# Tuning a minibinder against a GreA/GreB C-terminal domain

A phenylalanine juts from a short helix of our target, a Cupriavidus protein containing the C-terminal domain of the GreA/GreB transcription elongation factors. Around it lie a hydrophobic patch and several acidic side chains, and facing them is a 65-residue minibinder. All structures and binding effects here are computed, and none are measured.

Target: MRNTVFLTAAEAARLRELAVSTRTAPELRRSLHAVLDRAEIRPAQALPAAVVRLHAPFLCIEVRHREHFHWRIVYPEQADFGRGWLSVLSPAGVALLGTPVGCPVRLPVEGDGQALELLVEEVLPG

Starting binder: MKIYGQKNGYDVYFEYEEDGYKNYLFEMPDFYDGKIYALKVPADTPEEEAERRIEEFVRERRRRR

Computed backbone of the complex, before any changes:
């Protein structure tokens, strides 16, 4: 079974909005629906610490090229890639949501044939 | 690794050098198509020219409807 995605009720409602929006690319809408199918709703204080969650900073590494990232996943209107704030609509953002520490995620790359392999190393207090 | 900003509708995750080429991995952050792209340029390509190449790639991709 895929990783559970832990969300507050407000977060789940917001992701549902994005998943039905015609402004969201079809592949991303499909990915968001898959995320929502795995969602478990919890109050904010009961969200688990060692999985990637909305607004919680995390460290990951791209394994093939040994690139390190300090990111957090946010709603599209909050995105600021230069600060490491990835839109949940970002290919990496939607794929990493719910990922436990120690679990890799593979992302296909157009034009090169190689995939990015991202490994979550740590989720930080937010 | 240096990150190119969001100036022209793209974000560069990182660049790496392999086999005499620099490879830029980037996305177009709006909801346009949801994909990650790689663009190769010769390793000695000036940064301004590499940016122009990425910008042209983005323009060509966006012209598809």
């Amino acid at each position: 079974m895929r990783n559970t995605v832990f969300l507050t009720a407000a977060e789940a409602a917001r992701l549902r909005e994005l998943a039905v929006s015609t402004r969201t690319a079809p592949e991303l809408r499909r990915s968001l629906h898959a995320v929502l199918d795995r969602a478990e709703i919890r109050p904010a204080q009961a969200l688990p610490a060692a999985v990637v969650r909305l607004h919680a900073p995390f460290l990951c590494i791209e394994v093939r090229h040994r690139e390190h990232f300090h990111w957090r996943i946010v709603y599209p209107e909050q995105a600021d890639f230069g600060r490491g704030w990835l839109s949940v609509l970002s290919p990496a953002g939607v794929a990493l949501l719910g990922t436990p520490v120690g679990c890799p995620v593979r992302l296909p790359v157009e034009g090169d044939g190689q995939a990015l392999e991202l490994l979550v190393e740590e989720v930080l207090p937010g | 690794m240096k990150i190119y900003g969001q100036k022209n509708g793209y974000d560069v995750y990182f660049e790496y050098e392999e086999d005499g080429y620099k490879n830029y991995l980037f996305e177009m952050p709006d909801f346009y198509d949801g994909k990650i792209y790689a663009l190769k340029v010769p390793a000695d390509t000036p940064e301004e020219e590499a940016e122009r190449r990425i910008e042209e790639f983005v323009r060509e991709r966006r012209r598809r409807r």

The starting binder lays its second strand across the target's F81, F69 and H65, while its I36 and A38 make backbone hydrogen bonds with target E110. Each round mutates the parent, the best binder so far.

Round 1. L25M+Y37L+A38N is predicted to reduce binding sharply relative to the parent. On the third strand, M25 trades target V109 for L116. On the fourth, L37 only grazes target E110, which the tyrosine lay against, while N38 adds hydrogen bonds to the target backbone at D112 and G113. The binder's D33 also ends up near E110, so repulsion and lost packing may outweigh the new bonds.

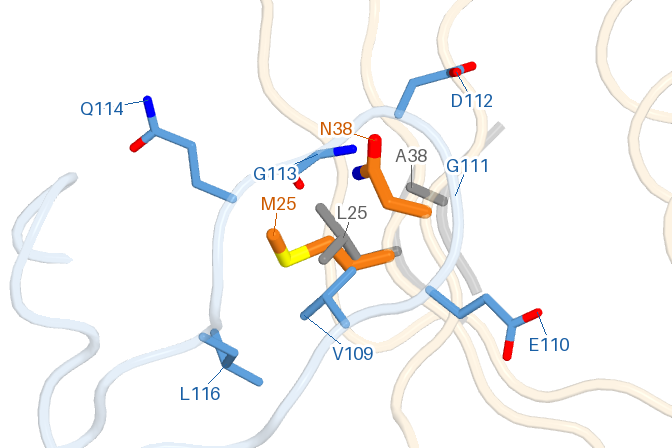
A38N and L25M near target E110, D112 and L116, with old side chains gray, new ones orange and target residues blue. These views use one predicted model apiece and draw its polar contacts as dashes; only those that persist from model to model count as bonds in the text.

Round 2. The computed binding verdict on Q6E+D11N+K22R is steady, and the parent stays. N11, on the second strand, rests on target F81 just as the aspartate did, suggesting that this contact needs no charge. Neither E6 nor R22 holds on to the target.

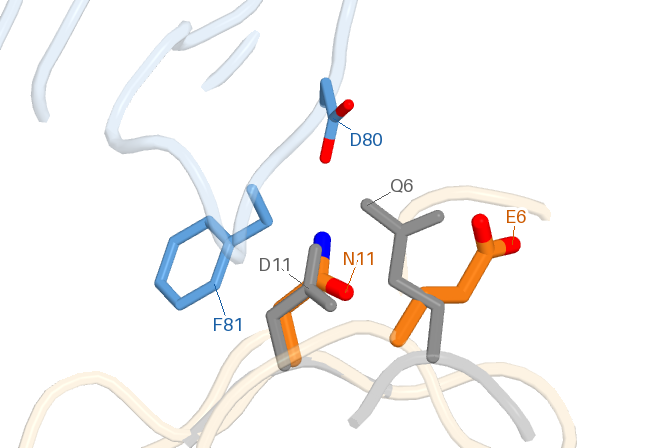
Q6E and D11N beside target D80 and F81.

Round 3. With F31N+G34F+K35Q+I36L, modelled binding deteriorates badly. In this binder loop, F34 gains packing on target S90 and P91, L36 adds L116, Q35 stays on E110 and N31 makes no lasting contact. Farther off, the binder's F14 loses target H65 and E67, so the remodelled loop may shift the whole fit.

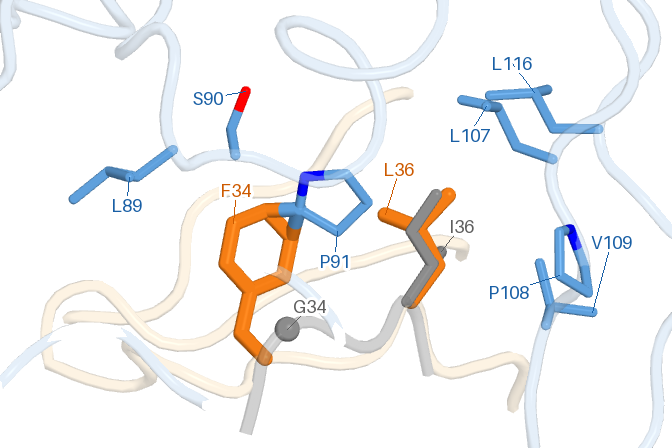
I36L and G34F near target S90, P91, L107 and L116.

Round 4. If Y13K+Y16F+D33E is made, the binder is expected to bind far worse. No reliable complex emerges, so we can only reason from the old contacts. Y13 covered target F81, A92 and L116, a greasy surface ill suited to lysine's charge, and F16 lacks the hydroxyl that could bond to target D112. D33 was peripheral.

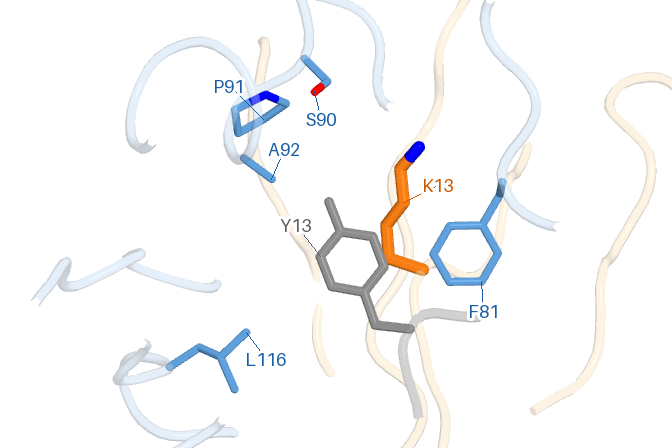
Y13K by target F81, A92 and L116.

Round 5. In this binder, Y16I+N23Y+F31E+A38K greatly reduces predicted binding and leaves the docking uncertain. N23 and F31 hardly reached the target, but Y16 lay on its H65 and A38 paired with its E110 backbone. Those last positions are the likelier sources of trouble.

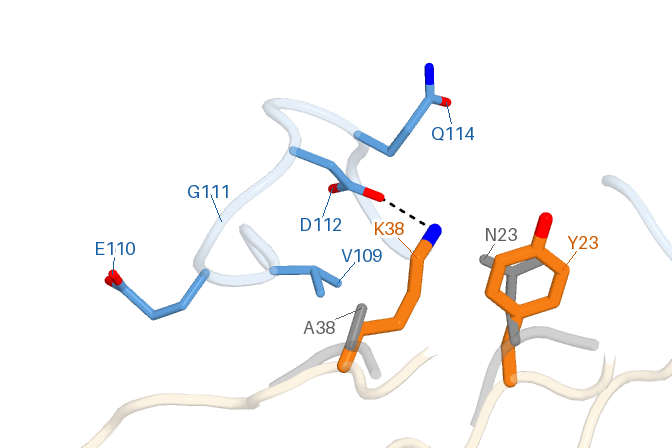
A38K and N23Y near target E110, D112 and Q114.

Round 6. With Y16P+K35E+I36M, the binder likely ranks below the parent. M36 keeps the isoleucine's contacts and adds target L116. However, E35 puts a negative charge beside target E110, and P16 drops the hydrogen bond to target D112. Proline also fits poorly in most strands.

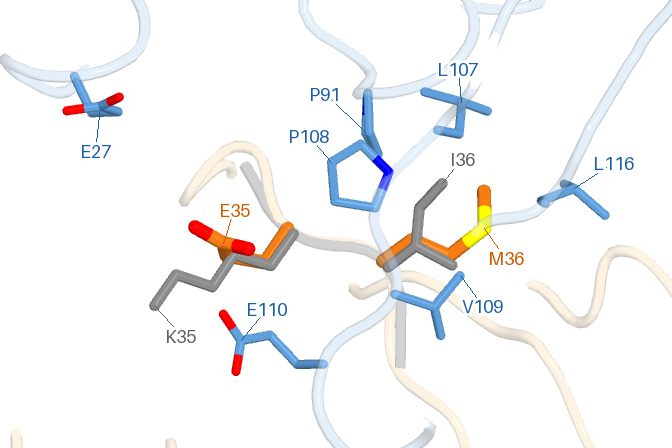
I36M and K35E near target P91, L107 and E110.

Round 7. Y4R+D11N+L25I is predicted to improve binding, and this variant becomes the parent. Y4 had no stable contact, whereas R4 reaches from its loop to form a salt bridge with target E67, hydrogen bond to the H68 backbone and pack on F69. I25 moves from target V109 to L116, and N11 stays on F81. Arginine suits this acidic, aromatic edge, though its share of the gain is not isolated.

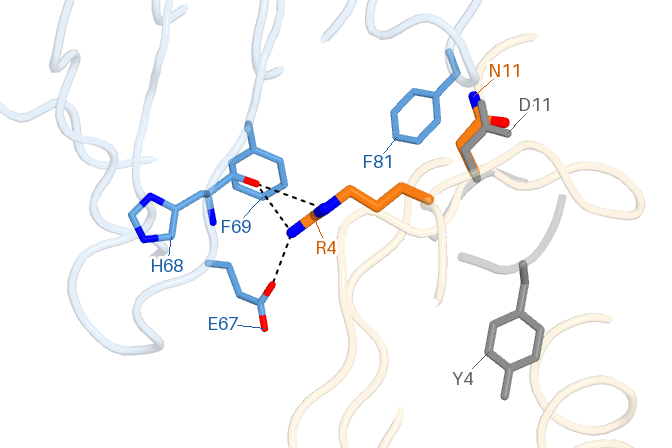
Y4R and D11N near target E67, H68, F69 and F81, with the old binder laid onto the new pose.

Round 8. The computed verdict on N11R+Y16I+A38K is much worsened binding. R11 still meets target F81, and I16 touches E62 and H65. K38 gains a salt bridge with target D112 but loses the backbone bond to E110, and the binder's R4 lets go of its partners. A new charge pair seems poor compensation.

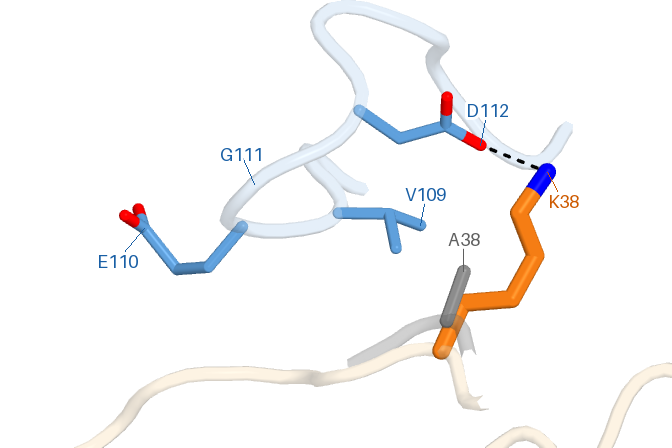
A38K beside target V109, E110 and D112.

Round 9. For N11Y+Y16S+I36L, modelled binding declines. Each new side chain keeps its predecessor's partners: target F81 for Y11, H65 for S16, and P91, L107 and V109 for L36. Serine offers histidine much less surface than tyrosine does, and the binder's R4 slips off target H68 and F69. Either could contribute.

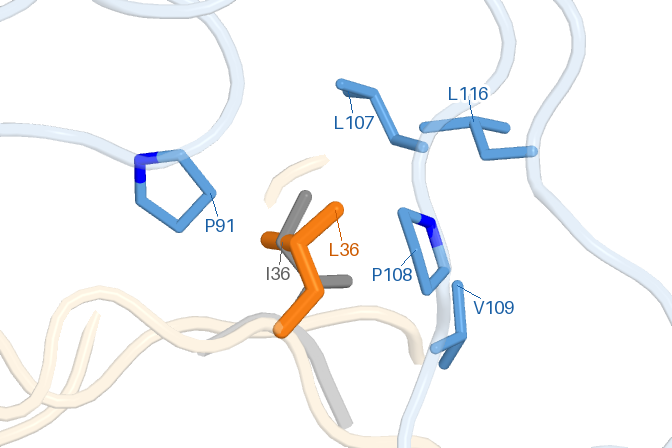
I36L against target P91, L107 and V109.

Round 10. Make R4Y+I36K+R65Y, and the binder is expected to bind far worse, with no dependable placement on the target. Y4 cannot keep the salt bridge to target E67, and K36 brings a charge to the position that sat on hydrophobic P91, L107 and V109. That mismatch is a plausible cause, since the binder's terminal R65 had no stable contact to lose.

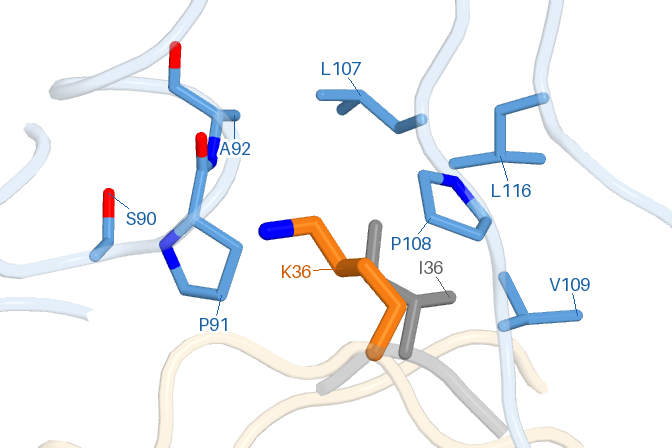
I36K by target P91, L107 and V109.

Round 11. Y13T+I25Y+G34I cuts predicted binding steeply, and the complex cannot be modelled with confidence. Threonine is probably too short to span target W71, F81 and A92 as Y13 did. Meanwhile Y25 adds bulk over target L116, and I34 stiffens a loop that had a flexible glycine.

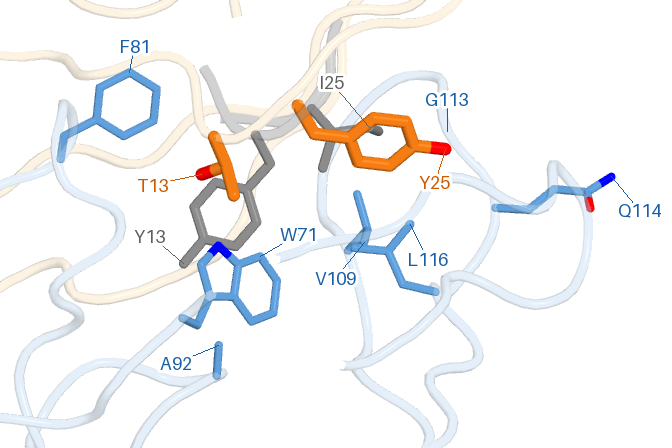
Y13T and I25Y near target W71, F81, A92 and L116.

Round 12. V12I+F14I+Y16R likely ranks below the parent as a binder. On the second strand, F14 touched target E62, H65, E67, F69 and L116, and the smaller I14 keeps only H65 and E67. R16 adds a hydrogen bond to the target's H65 backbone, I12 makes no lasting contact, and R4 loses target H68 and F69. Lost packing may account for the drop.

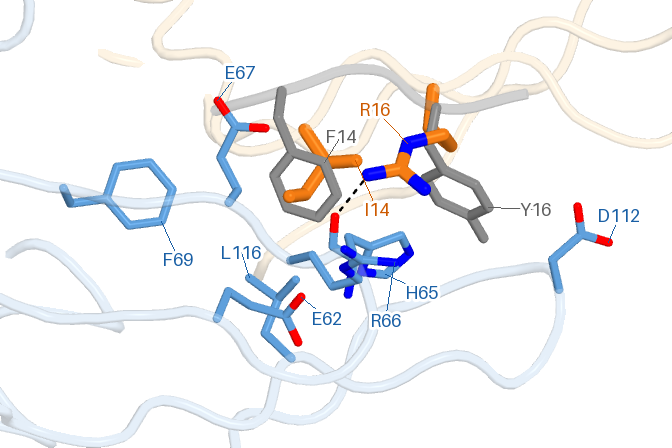
F14I and Y16R near target E62, H65, E67 and F69.

Round 13. The predicted effect of Y32Q+G34L+R62K is to improve binding, so these mutations carry forward. Y32 lay on target L28 and L89. Q32 keeps L28, adds A25 and hydrogen bonds to the backbone of R23 and A25. L34 packs on target L28 and V94 where glycine offered almost nothing, while K62, in the binder's helix, stays clear. The loop now seems to match both the polar backbone and the greasy side chains opposite it.

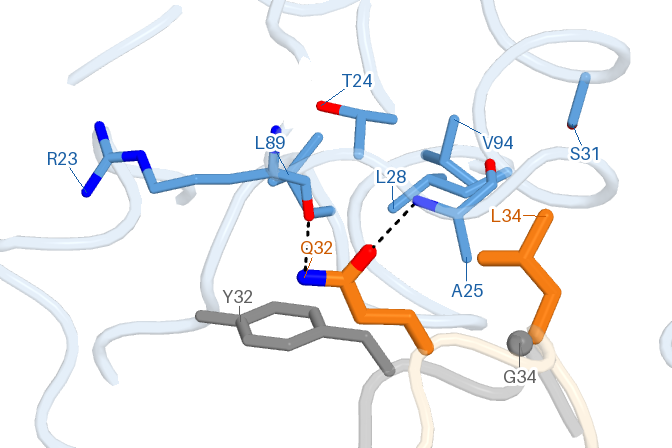
Y32Q and G34L near target R23, A25, L28 and V94.

Round 14. The computed verdict on E15S+M28I+F31L+R61E is improved binding, making this the new parent. S15, like the glutamate before it, only brushes target E67, and the other mutated positions have no stable target contact. Q32 even loses its bond to target R23. Removing an acid near E67 might help, but the contacts do not explain the gain.

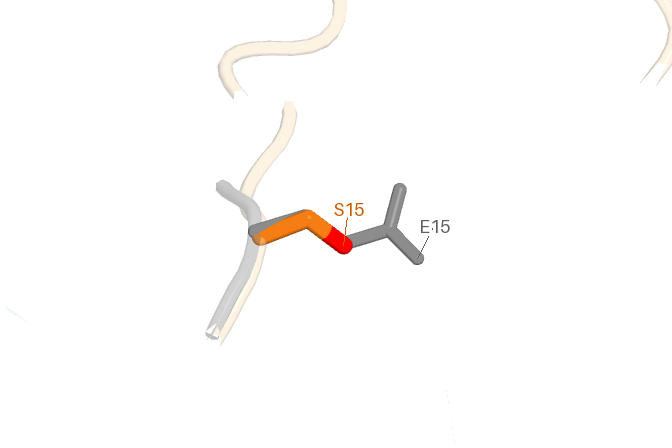
E15S, with no target residue close enough to be drawn.

Round 15. With R4Y+Q6N+F14H+D33N, modelled binding persists about unchanged, and the parent stays. Y4 gives up all of the arginine's contacts. H14 loses target F69 but hydrogen bonds to E62 and E67, while N6 and N33 contribute little. Either the histidine and small gains elsewhere compensate, or R4 matters less than its contacts suggest.

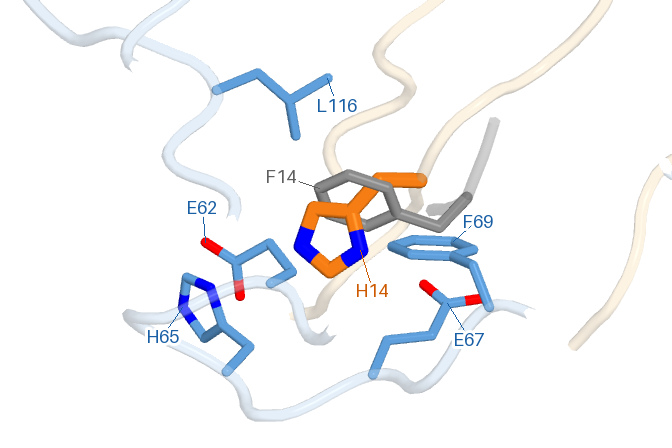
F14H among target E62, H65, E67 and F69.

Round 16. If Y16I+Q32Y+Y37F is made, the binder is expected to bind worse. I16 stays on target H65 and F37 on E110. Y32 keeps target L28 but loses both the packing and the backbone hydrogen bond at A25. This fits a preference for glutamine here, though the other mutations may share the cost.

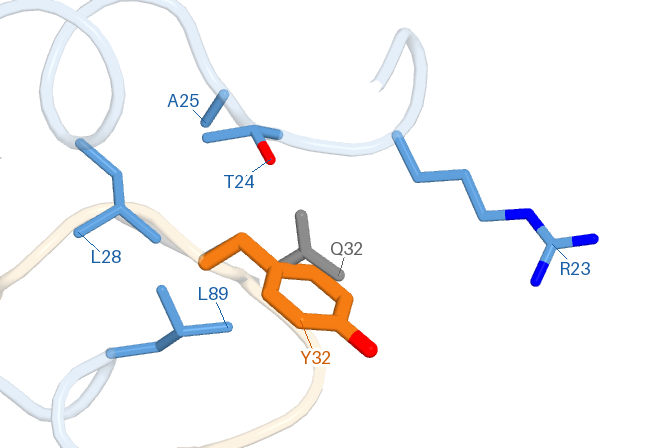
Q32Y near target R23, A25 and L28.

Round 17. In this binder, F14H+E27D+Q32L+K35I reduces predicted binding. H14 again trades target F69 for hydrogen bonds, now to H65 and E67, and D27 stays on P91. L32 packs on target A25 and L28 but has no amide to bond with, and I35 removes a positive charge beside target E110. Since F14H also appears in a neutral variant, the lost polar groups are the stronger suspects.

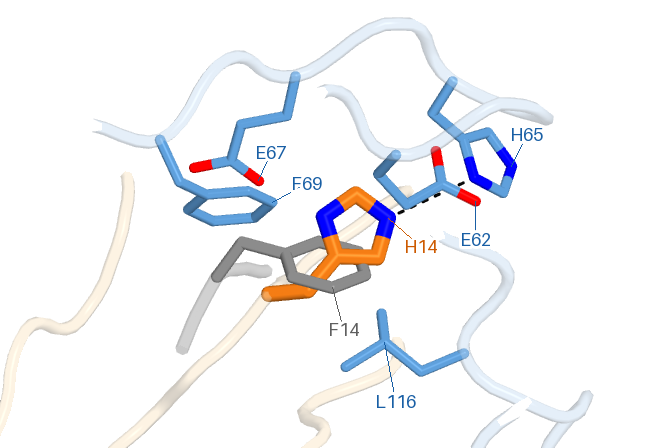
F14H near target H65, E67, F69 and L116.

Round 18. With G5N+V12L+I36T, the binder likely ranks alongside the parent, which is retained. N5 and L12 have little to do with the target. T36 keeps target V109 and the backbone bond to E110 but loses P91, L107 and L116, and the binder's R4 disengages. The contacts do not explain why this costs so little.

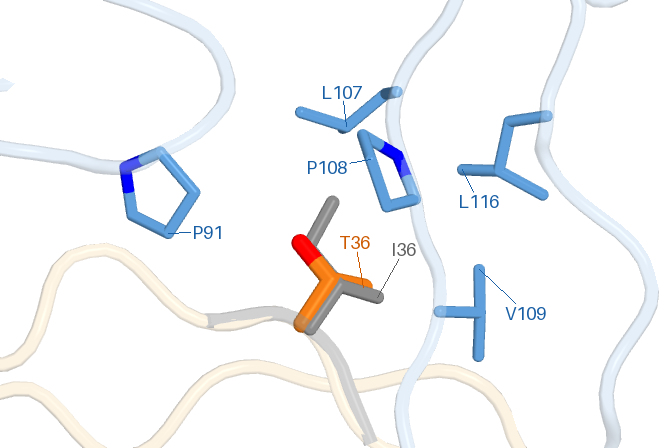
I36T by target P91, L107, V109 and L116.

The best design is the round 14 variant, which also carries the mutations from rounds 7 and 13. It is predicted to bind far better than the start, with a confidently modelled interface.

Final binder: MKIRGQKNGYNVYFSYEEDGYKNYIFEIPDLQDLKIYALKVPADTPEEEAERRIEEFVREEKRRR

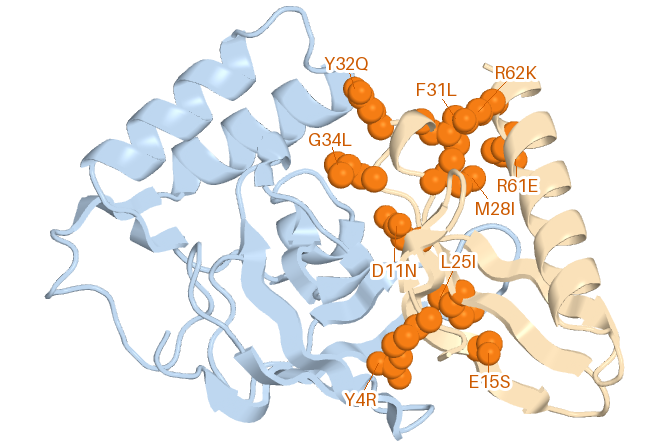
The final complex, with the target pale blue, the binder pale orange and side chains that differ from the start as orange spheres.

So what does this target want? Mutations always came in groups, so every preference is an inference. The predictions favor an aromatic second strand, with Y13 on target F81 and A92, F14 between target E62, E67, F69 and L116, and Y16 on target H65. Every variant that replaces either tyrosine fares worse, whereas histidine can be tolerated at 14.

They also favor a backbone hydrogen bond from binder position 36 to target E110, with an uncharged side chain facing V109. Isoleucine fills that patch, though threonine can pass. Nearby, the best design keeps K35, Y37 and a small A38, with I25 on target L116. At target A25 and L28, the favored pairing is a hydrogen-bonding Q32 and a hydrophobic L34. R4 complements target E67 but appears dispensable.

The predictions argue against lysine at binder positions 13 and 36, an acid at 35, and larger side chains at 38, even when those add a hydrogen bond or salt bridge.